# Shaping a Miniprotein Against Archaeal Ferritin

Target, an archaeal ferritin: MKPGKKTGELMNVQVTQEFLAAYKYFGMAAYFDSQSLQGFAHWMKVQAKEELSHAMKFYEHLHDRGSTVSLGSIEKQETNFASALAAVQEALAHEQRVTILINAIAEASEQEKDYPSRNFIGWFIAEQVEEESSAYLLIEQVKMVGESKPSLLMLDRKLAKRE

Starting binder, 86 residues: SMSPEERAEVQRRLFMRLMLLLQILLDEAQDPAEKADLQSIMRRAEAAYRAGELREFMEDVRGTTTNPEVRMIVEEGLAMAEAADQ

Here is the predicted structure of the unmutated complex.
Amino acid sequence: MKPGKKTGELMNVQVTQEFLAAYKYFGMAAYFDSQSLQGFAHWMKVQAKEELSHAMKFYEHLHDRGSTVSLGSIEKQETNFASALAAVQEALAHEQRVTILINAIAEASEQEKDYPSRNFIGWFIAEQVEEESSAYLLIEQVKMVGESKPSLLMLDRKLAKRE
Amino acid sequence: SMSPEERAEVQRRLFMRLMLLLQILLDEAQDPAEKADLQSIMRRAEAAYRAGELREFMEDVRGTTTNPEVRMIVEEGLAMAEAADQ
């Protein structure tokens, strides 16, 4: 059974938005690599791969529901930031914007009584709680260690272990 | 020159930084003697923080530790404490 009209439109836009999320995290990774903070860059690359899997979840759901996936354009993403703190703050701001989009899909699915979509989006509702929490923790860790290179390099080693 | 609230916040940040970085070293440590040493340093840091003696503790550790990474952690912490006093 096809998604509700609004729900299907929003989920289709979300496929592109999840690819944009991956592209944004790759931009942050490029920044951290340019600063010789390869653990931070690794953390961002792991997140970028997760965003690609999120895009595929939306893609496959739309296909399984008999909808044609359409892709929008993806705008240029930043590869330069004022500091490590600025980059990780952008990661949180990005996740907060995605949460708004996920919530809009949930609302549309409820209004249209699109129960398969409502059940599907529940995974993303929970995922966004984790995503915002992880980004917030990273910000707090950067604030705690300070912006000196020796301090950031110690945190960098911890972040390099993300799987 | 700082208010009591500002001084307390500086001490809290120095303590939280110290404990985070020591935990990173503890998580990486494989040798039981090294782990025990790091755990001891962390307990002493907590006691020093509660006693309002964190700077003196870091100065002592800087002078006595044989772990170069612990030395770097406390040296940076002392530099941050000095910067906050200015």

The site is a mostly helical stretch of the target, from Gln141 to Lys161, with Ser148 in a loop. It offers nonpolar side chains, including Met144, Val145 and Met154, beside the positively charged Arg157, Lys158 and Lys161. The binder meets it with helices 1 and 4. Below, residues numbered above 140 are the target's, and all others are the binder's.

Each step alters the parent sequence, meaning the best design so far. All structures and outcomes are model predictions, and experiments might disagree.

## Step 1

Problem: Glu28, in helix 1, forms salt bridges with Arg157 and Lys161. For glutamate 28 to glutamine, which way does predicted binding move?

Solution: Downward, so the parent sequence stays. Gln28 rests against Arg157, but both salt bridges disappear. The amide is similar in size, which suggests that the charge is what matters.

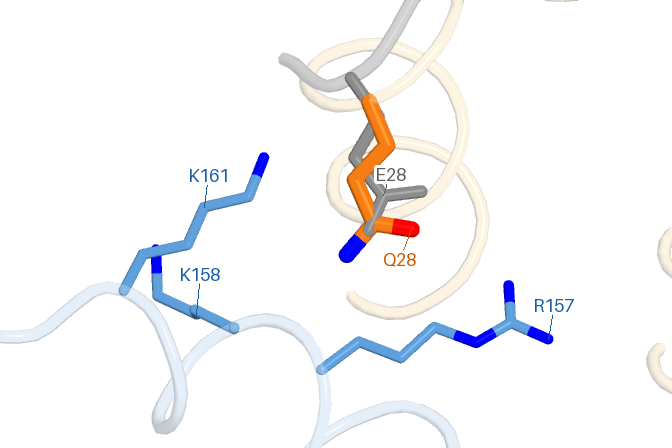
Glutamate 28 to glutamine near Arg157, Lys158 and Lys161, with the old side chain gray, the new one orange and target residues blue. Throughout, dashed lines are the polar contacts of just the one model drawn; the text goes by what most predictions agree on, which may be fewer bonds.

## Step 2

Problem: Leu20, in helix 1, lies against Gln141, Met144 and Val145. Is predicted binding lower or higher after leucine 20 to phenylalanine?

Solution: Higher, and this becomes the parent sequence. Phe20 keeps those neighbors and also reaches Leu155 and Lys158, although Met16 loses its packing against Met144. The larger ring probably buries more nonpolar surface.

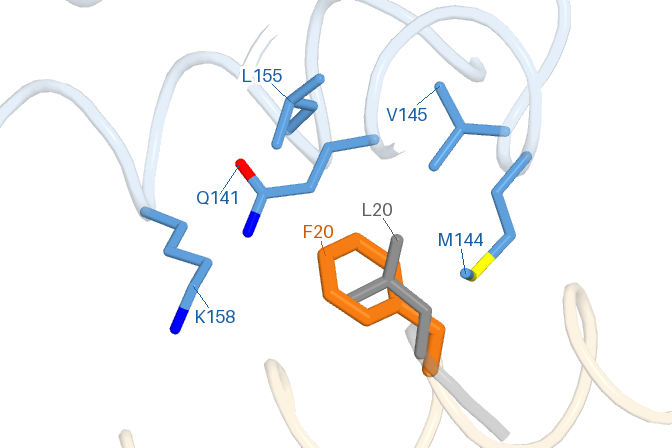
Leucine 20 to phenylalanine amid Gln141, Met144, Val145, Leu155 and Lys158.

## Step 3

Problem: In helix 1, Arg17 lies against Met144 and Val145 and hydrogen-bonds to Ser151 and the Val145 backbone. Nearby, Ile24 touches Met154 and Lys158. How is modelled binding affected by arginine 17 to leucine, phenylalanine 20 to serine and isoleucine 24 to tryptophan?

Solution: Very negatively, and the variant is dropped. The model cannot place the binder reliably. Lost hydrogen bonds, a missing ring or crowding by tryptophan could each contribute.

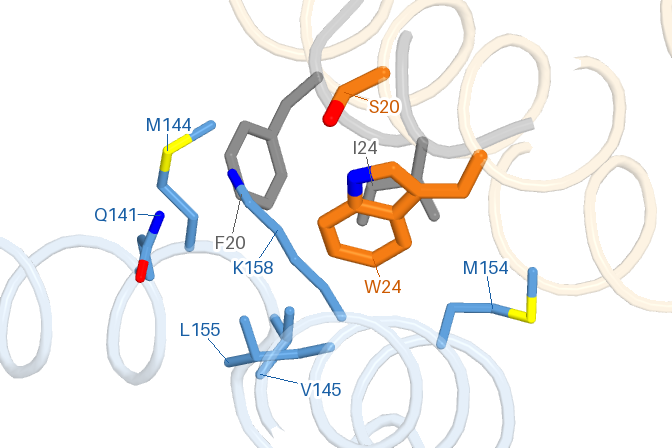
Isoleucine 24 to tryptophan and phenylalanine 20 to serine, with Met144, Val145, Met154 and Lys158.

## Step 4

Problem: Arg13 has no steady partner, Leu21 touches Val145 and Met154, and Glu76, in helix 4, hydrogen-bonds to Ser148 and Ser151. Take arginine 13 to glutamine, leucine 21 to phenylalanine and glutamate 76 to asparagine: predicted gain, loss or wash?

Solution: Loss, so the parent sequence stands. Gln13 remains unengaged and Phe21 adds contact with Ser151, but Asn76 gives up the hydrogen bonds and only grazes Pro150. Met72 also leaves Pro150, and Ile73 leaves Met154. A loosened helix 4 may be the cause, though no replacement is isolated.

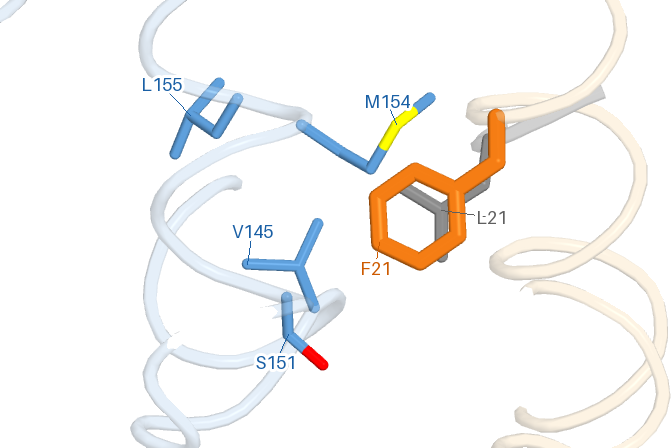
Leucine 21 to phenylalanine beside Val145, Ser151, Met154 and Leu155.

## Step 5

Problem: Glu69, in helix 4, forms a salt bridge with Arg157. For glutamate 69 to lysine, what is the direction of any change in computed binding?

Solution: Downward, and Glu69 stays. Lys69 and Glu28 both rest against Arg157, but the lysine brings positive charge close to it. Repulsion likely takes the place of attraction.

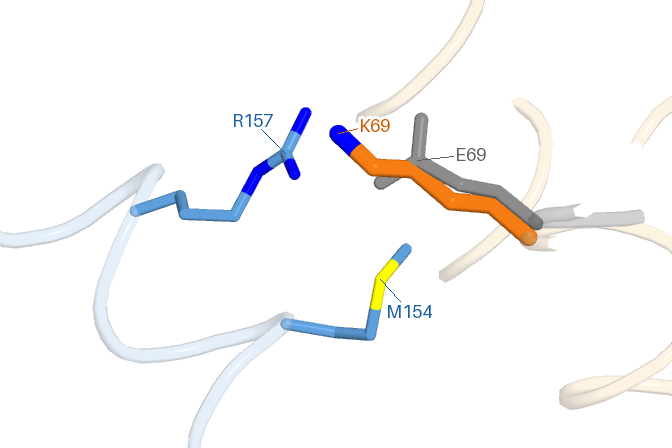
Glutamate 69 to lysine near Met154 and Arg157.

## Step 6

Problem: Met16 grazes Met144, while Phe20 and Ile24 cover the nonpolar patch. Is expected binding lower or higher after methionine 16 to glutamine, phenylalanine 20 to histidine and isoleucine 24 to arginine?

Solution: Much lower, and none is kept. No dependable binding arrangement emerges. Polar groups probably suit this patch poorly, and arginine may repel Lys158, but the effects cannot be separated.

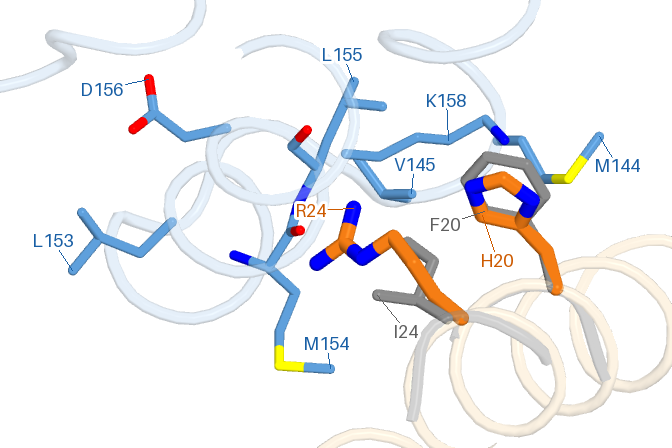
Phenylalanine 20 to histidine and isoleucine 24 to arginine, overlaid on the parent's pose near Met144, Val145, Met154, Leu155 and Lys158.

## Step 7

Problem: Phe20 spans Gln141, Met144, Val145, Leu155 and Lys158. What does phenylalanine 20 to asparagine do to predicted binding?

Solution: It weakens it greatly, so Phe20 stays. Asn20 retains only Met144, and Ile24 loses Lys158, while Met16 settles back against Met144. This lone replacement supports the inference that position 20 needs nonpolar bulk.

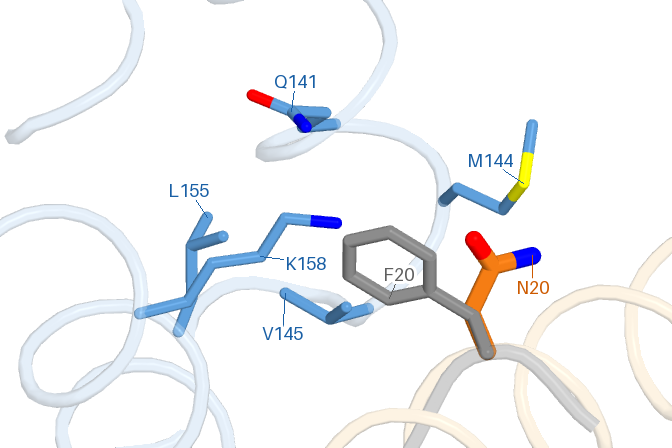
Phenylalanine 20 to asparagine amid Gln141, Met144, Val145, Leu155 and Lys158.

## Step 8

Problem: Met16 brushes Met144, Gly63 in helix 3 has no steady target contact, and Glu69 pairs with Arg157. Are methionine 16 to lysine, glycine 63 to glutamate and glutamate 69 to aspartate together a modelled gain, loss or wash?

Solution: Gain, and all three enter the parent sequence. Lys16 still brushes Met144, Glu63 stays clear of the target, and Asp69 keeps the salt bridge. These contacts do not explain the gain. Replacing glycine might steady helix 3, but no single replacement can take the credit.

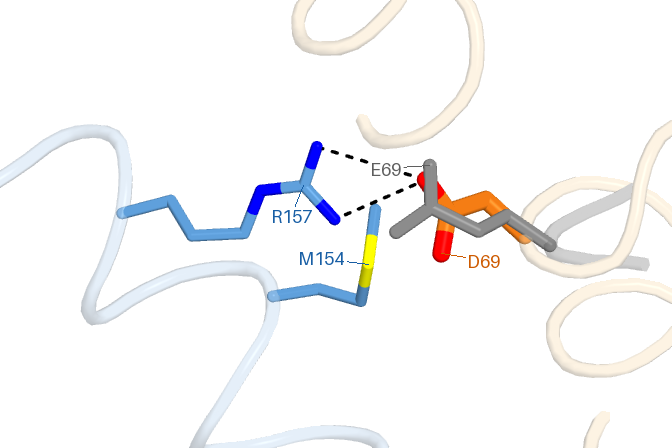
Glutamate 69 to aspartate near Met154 and Arg157.

## Step 9

Problem: Arg13 grazes Lys143, Arg17 engages Met144, Val145 and Ser151, and Ile73, in helix 4, lies against Met154. With arginine 13 to lysine, arginine 17 to glutamine and isoleucine 73 to valine, which way does predicted binding go?

Solution: Downward, and the variant is set aside. Lys13 has no steady partner, Gln17 keeps only the hydrogen bond to the Val145 backbone, and Val73 scarcely reaches Met154. Although Glu76 gains a hydrogen bond to Ser151, the shorter side chains seem to give up too much packing.

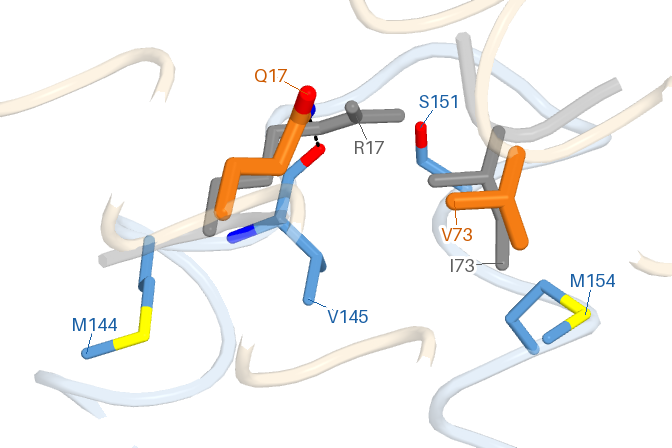
Arginine 17 to glutamine and isoleucine 73 to valine, with Met144, Val145, Ser151 and Met154.

## Step 10

Problem: Arg13 and Arg17 sit as before, and Glu28 pairs with Arg157 and Lys161. Is computed binding lower or higher after arginine 13 to leucine, arginine 17 to glutamine and glutamate 28 to glycine?

Solution: Much lower, so the parent sequence remains. Leu13 makes no steady contact. Gln17 hydrogen-bonds to the backbone of Met144 and Val145 but loses its packing and Ser151, and Gly28 only skims Lys161. Ile24 gains Met154 while Glu76 leaves Pro150. The missing salt bridges plausibly compound the losses at position 17.

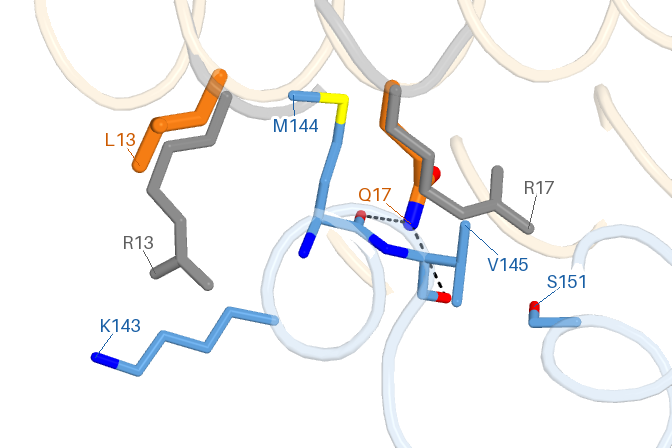
Arginine 17 to glutamine and arginine 13 to leucine near Lys143, Met144, Val145 and Ser151.

## Step 11

Problem: Gln30 sits in a loop without a steady target contact. How is predicted binding affected by glutamine 30 to threonine?

Solution: It isn't, really, and the parent sequence is retained. Thr30 also stays clear of the target, which probably explains the indifference.

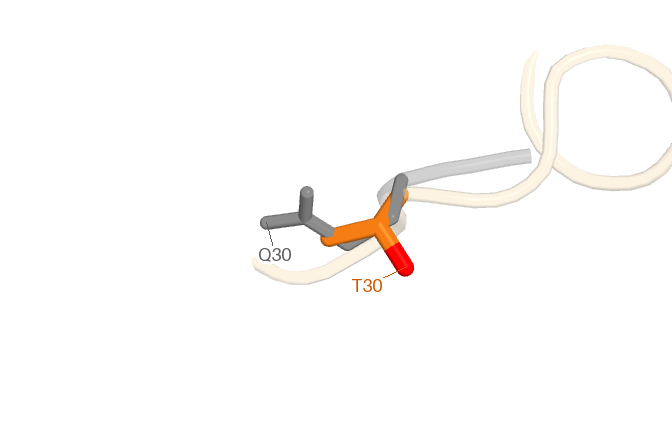
Glutamine 30 to threonine, with no target residue near enough to draw.

## Step 12

Problem: Lys16 brushes Met144, Phe20 covers the nonpolar patch, and Glu76 hydrogen-bonds to Ser148 and touches Pro150. Consider lysine 16 to tyrosine, phenylalanine 20 to serine and glutamate 76 to glutamine: expected gain, loss or wash?

Solution: A large loss, and nothing carries forward. The binder's placement becomes uncertain. Given step 7, losing the ring at position 20 is the leading suspect, though the other replacements may contribute.

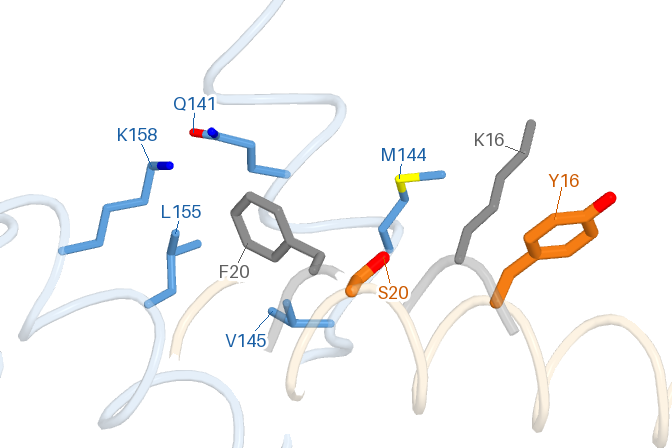
Phenylalanine 20 to serine and lysine 16 to tyrosine, with Gln141, Met144, Val145, Leu155 and Lys158.

## Step 13

Problem: Glu76 touches Pro150 and hydrogen-bonds to Ser148 in the target's loop. For glutamate 76 to leucine, in which direction does modelled binding shift?

Solution: Downward, so Glu76 stays. Leu76 touches Pro150 but cannot accept the serine's hydrogen bond, and Met72 loses Pro150. With step 4, this suggests a preference for a long hydrogen-bond acceptor.

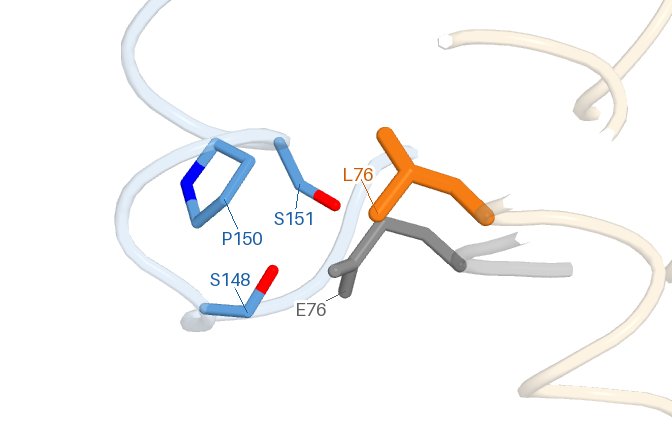
Glutamate 76 to leucine beside Ser148, Pro150 and Ser151.

## Step 14

Problem: Leu25, in helix 1, rests against Met154. Is predicted binding lower or higher after leucine 25 to alanine?

Solution: Higher, and this becomes the parent sequence. Ala25 hardly touches Met154, but Ile24 and Asp69 now pack against that residue. Trimming the side chain may let its neighbors settle closer.

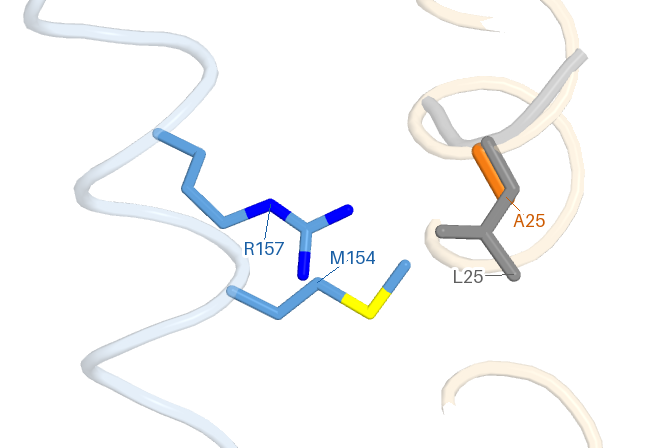
Leucine 25 to alanine near Met154 and Arg157.

## Step 15

Problem: Lys16 brushes Met144, Glu28 pairs with Arg157 and Lys161, and Met72, in helix 4, touches Pro150 and Met154. How does computed binding respond to lysine 16 to glutamate, glutamate 28 to methionine and methionine 72 to leucine?

Solution: Negatively, so the parent sequence holds. Glu16 still only brushes Met144, Met28 trades the salt bridges for packing against Arg157, and Leu72 keeps Pro150 but loses Met154. The lost charge at position 28 echoes step 1, though it may not act alone.

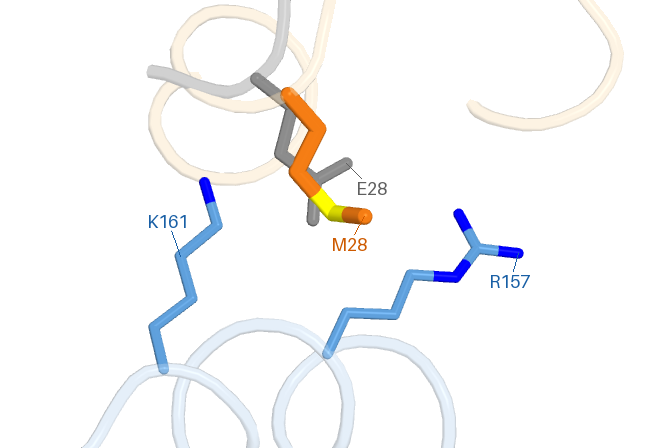
Glutamate 28 to methionine near Arg157 and Lys161.

## What this target wants

The best design comes from step 14 and carries Lys16, Phe20, Ala25, Glu63 and Asp69. It is predicted to bind far better than the starting binder, with a confidently modelled interface.

Final binder: SMSPEERAEVQRRLFKRLMFLLQIALDEAQDPAEKADLQSIMRRAEAAYRAGELREFMEDVRETTTNPDVRMIVEEGLAMAEAADQ

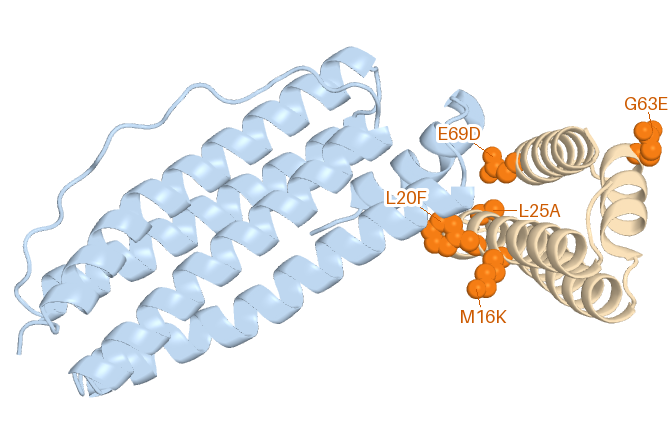
The final complex, with the target pale blue, the binder pale orange and side chains that differ from the start as orange spheres.

The predictions favor a nonpolar center. Phe20 spans the patch around Met144, Val145 and Leu155, while Leu21, Ile24, Met72 and Ile73 gather around Met154. A small residue at position 25 appears to help that fit.

Around this center, they favor negative charge at positions 28 and 69, both facing Arg157, with Glu28 also reaching Lys161. Arg17 supplies packing together with hydrogen bonds to Ser151 and the Val145 backbone, and Glu76 supplies an acceptor for Ser148.

Above all, the predictions argue against small or polar residues at position 20. They also disfavor removing the charge at 28, reversing it at 69 or placing leucine at 76. Variants lacking Arg17 fare poorly too, though always in company with other replacements.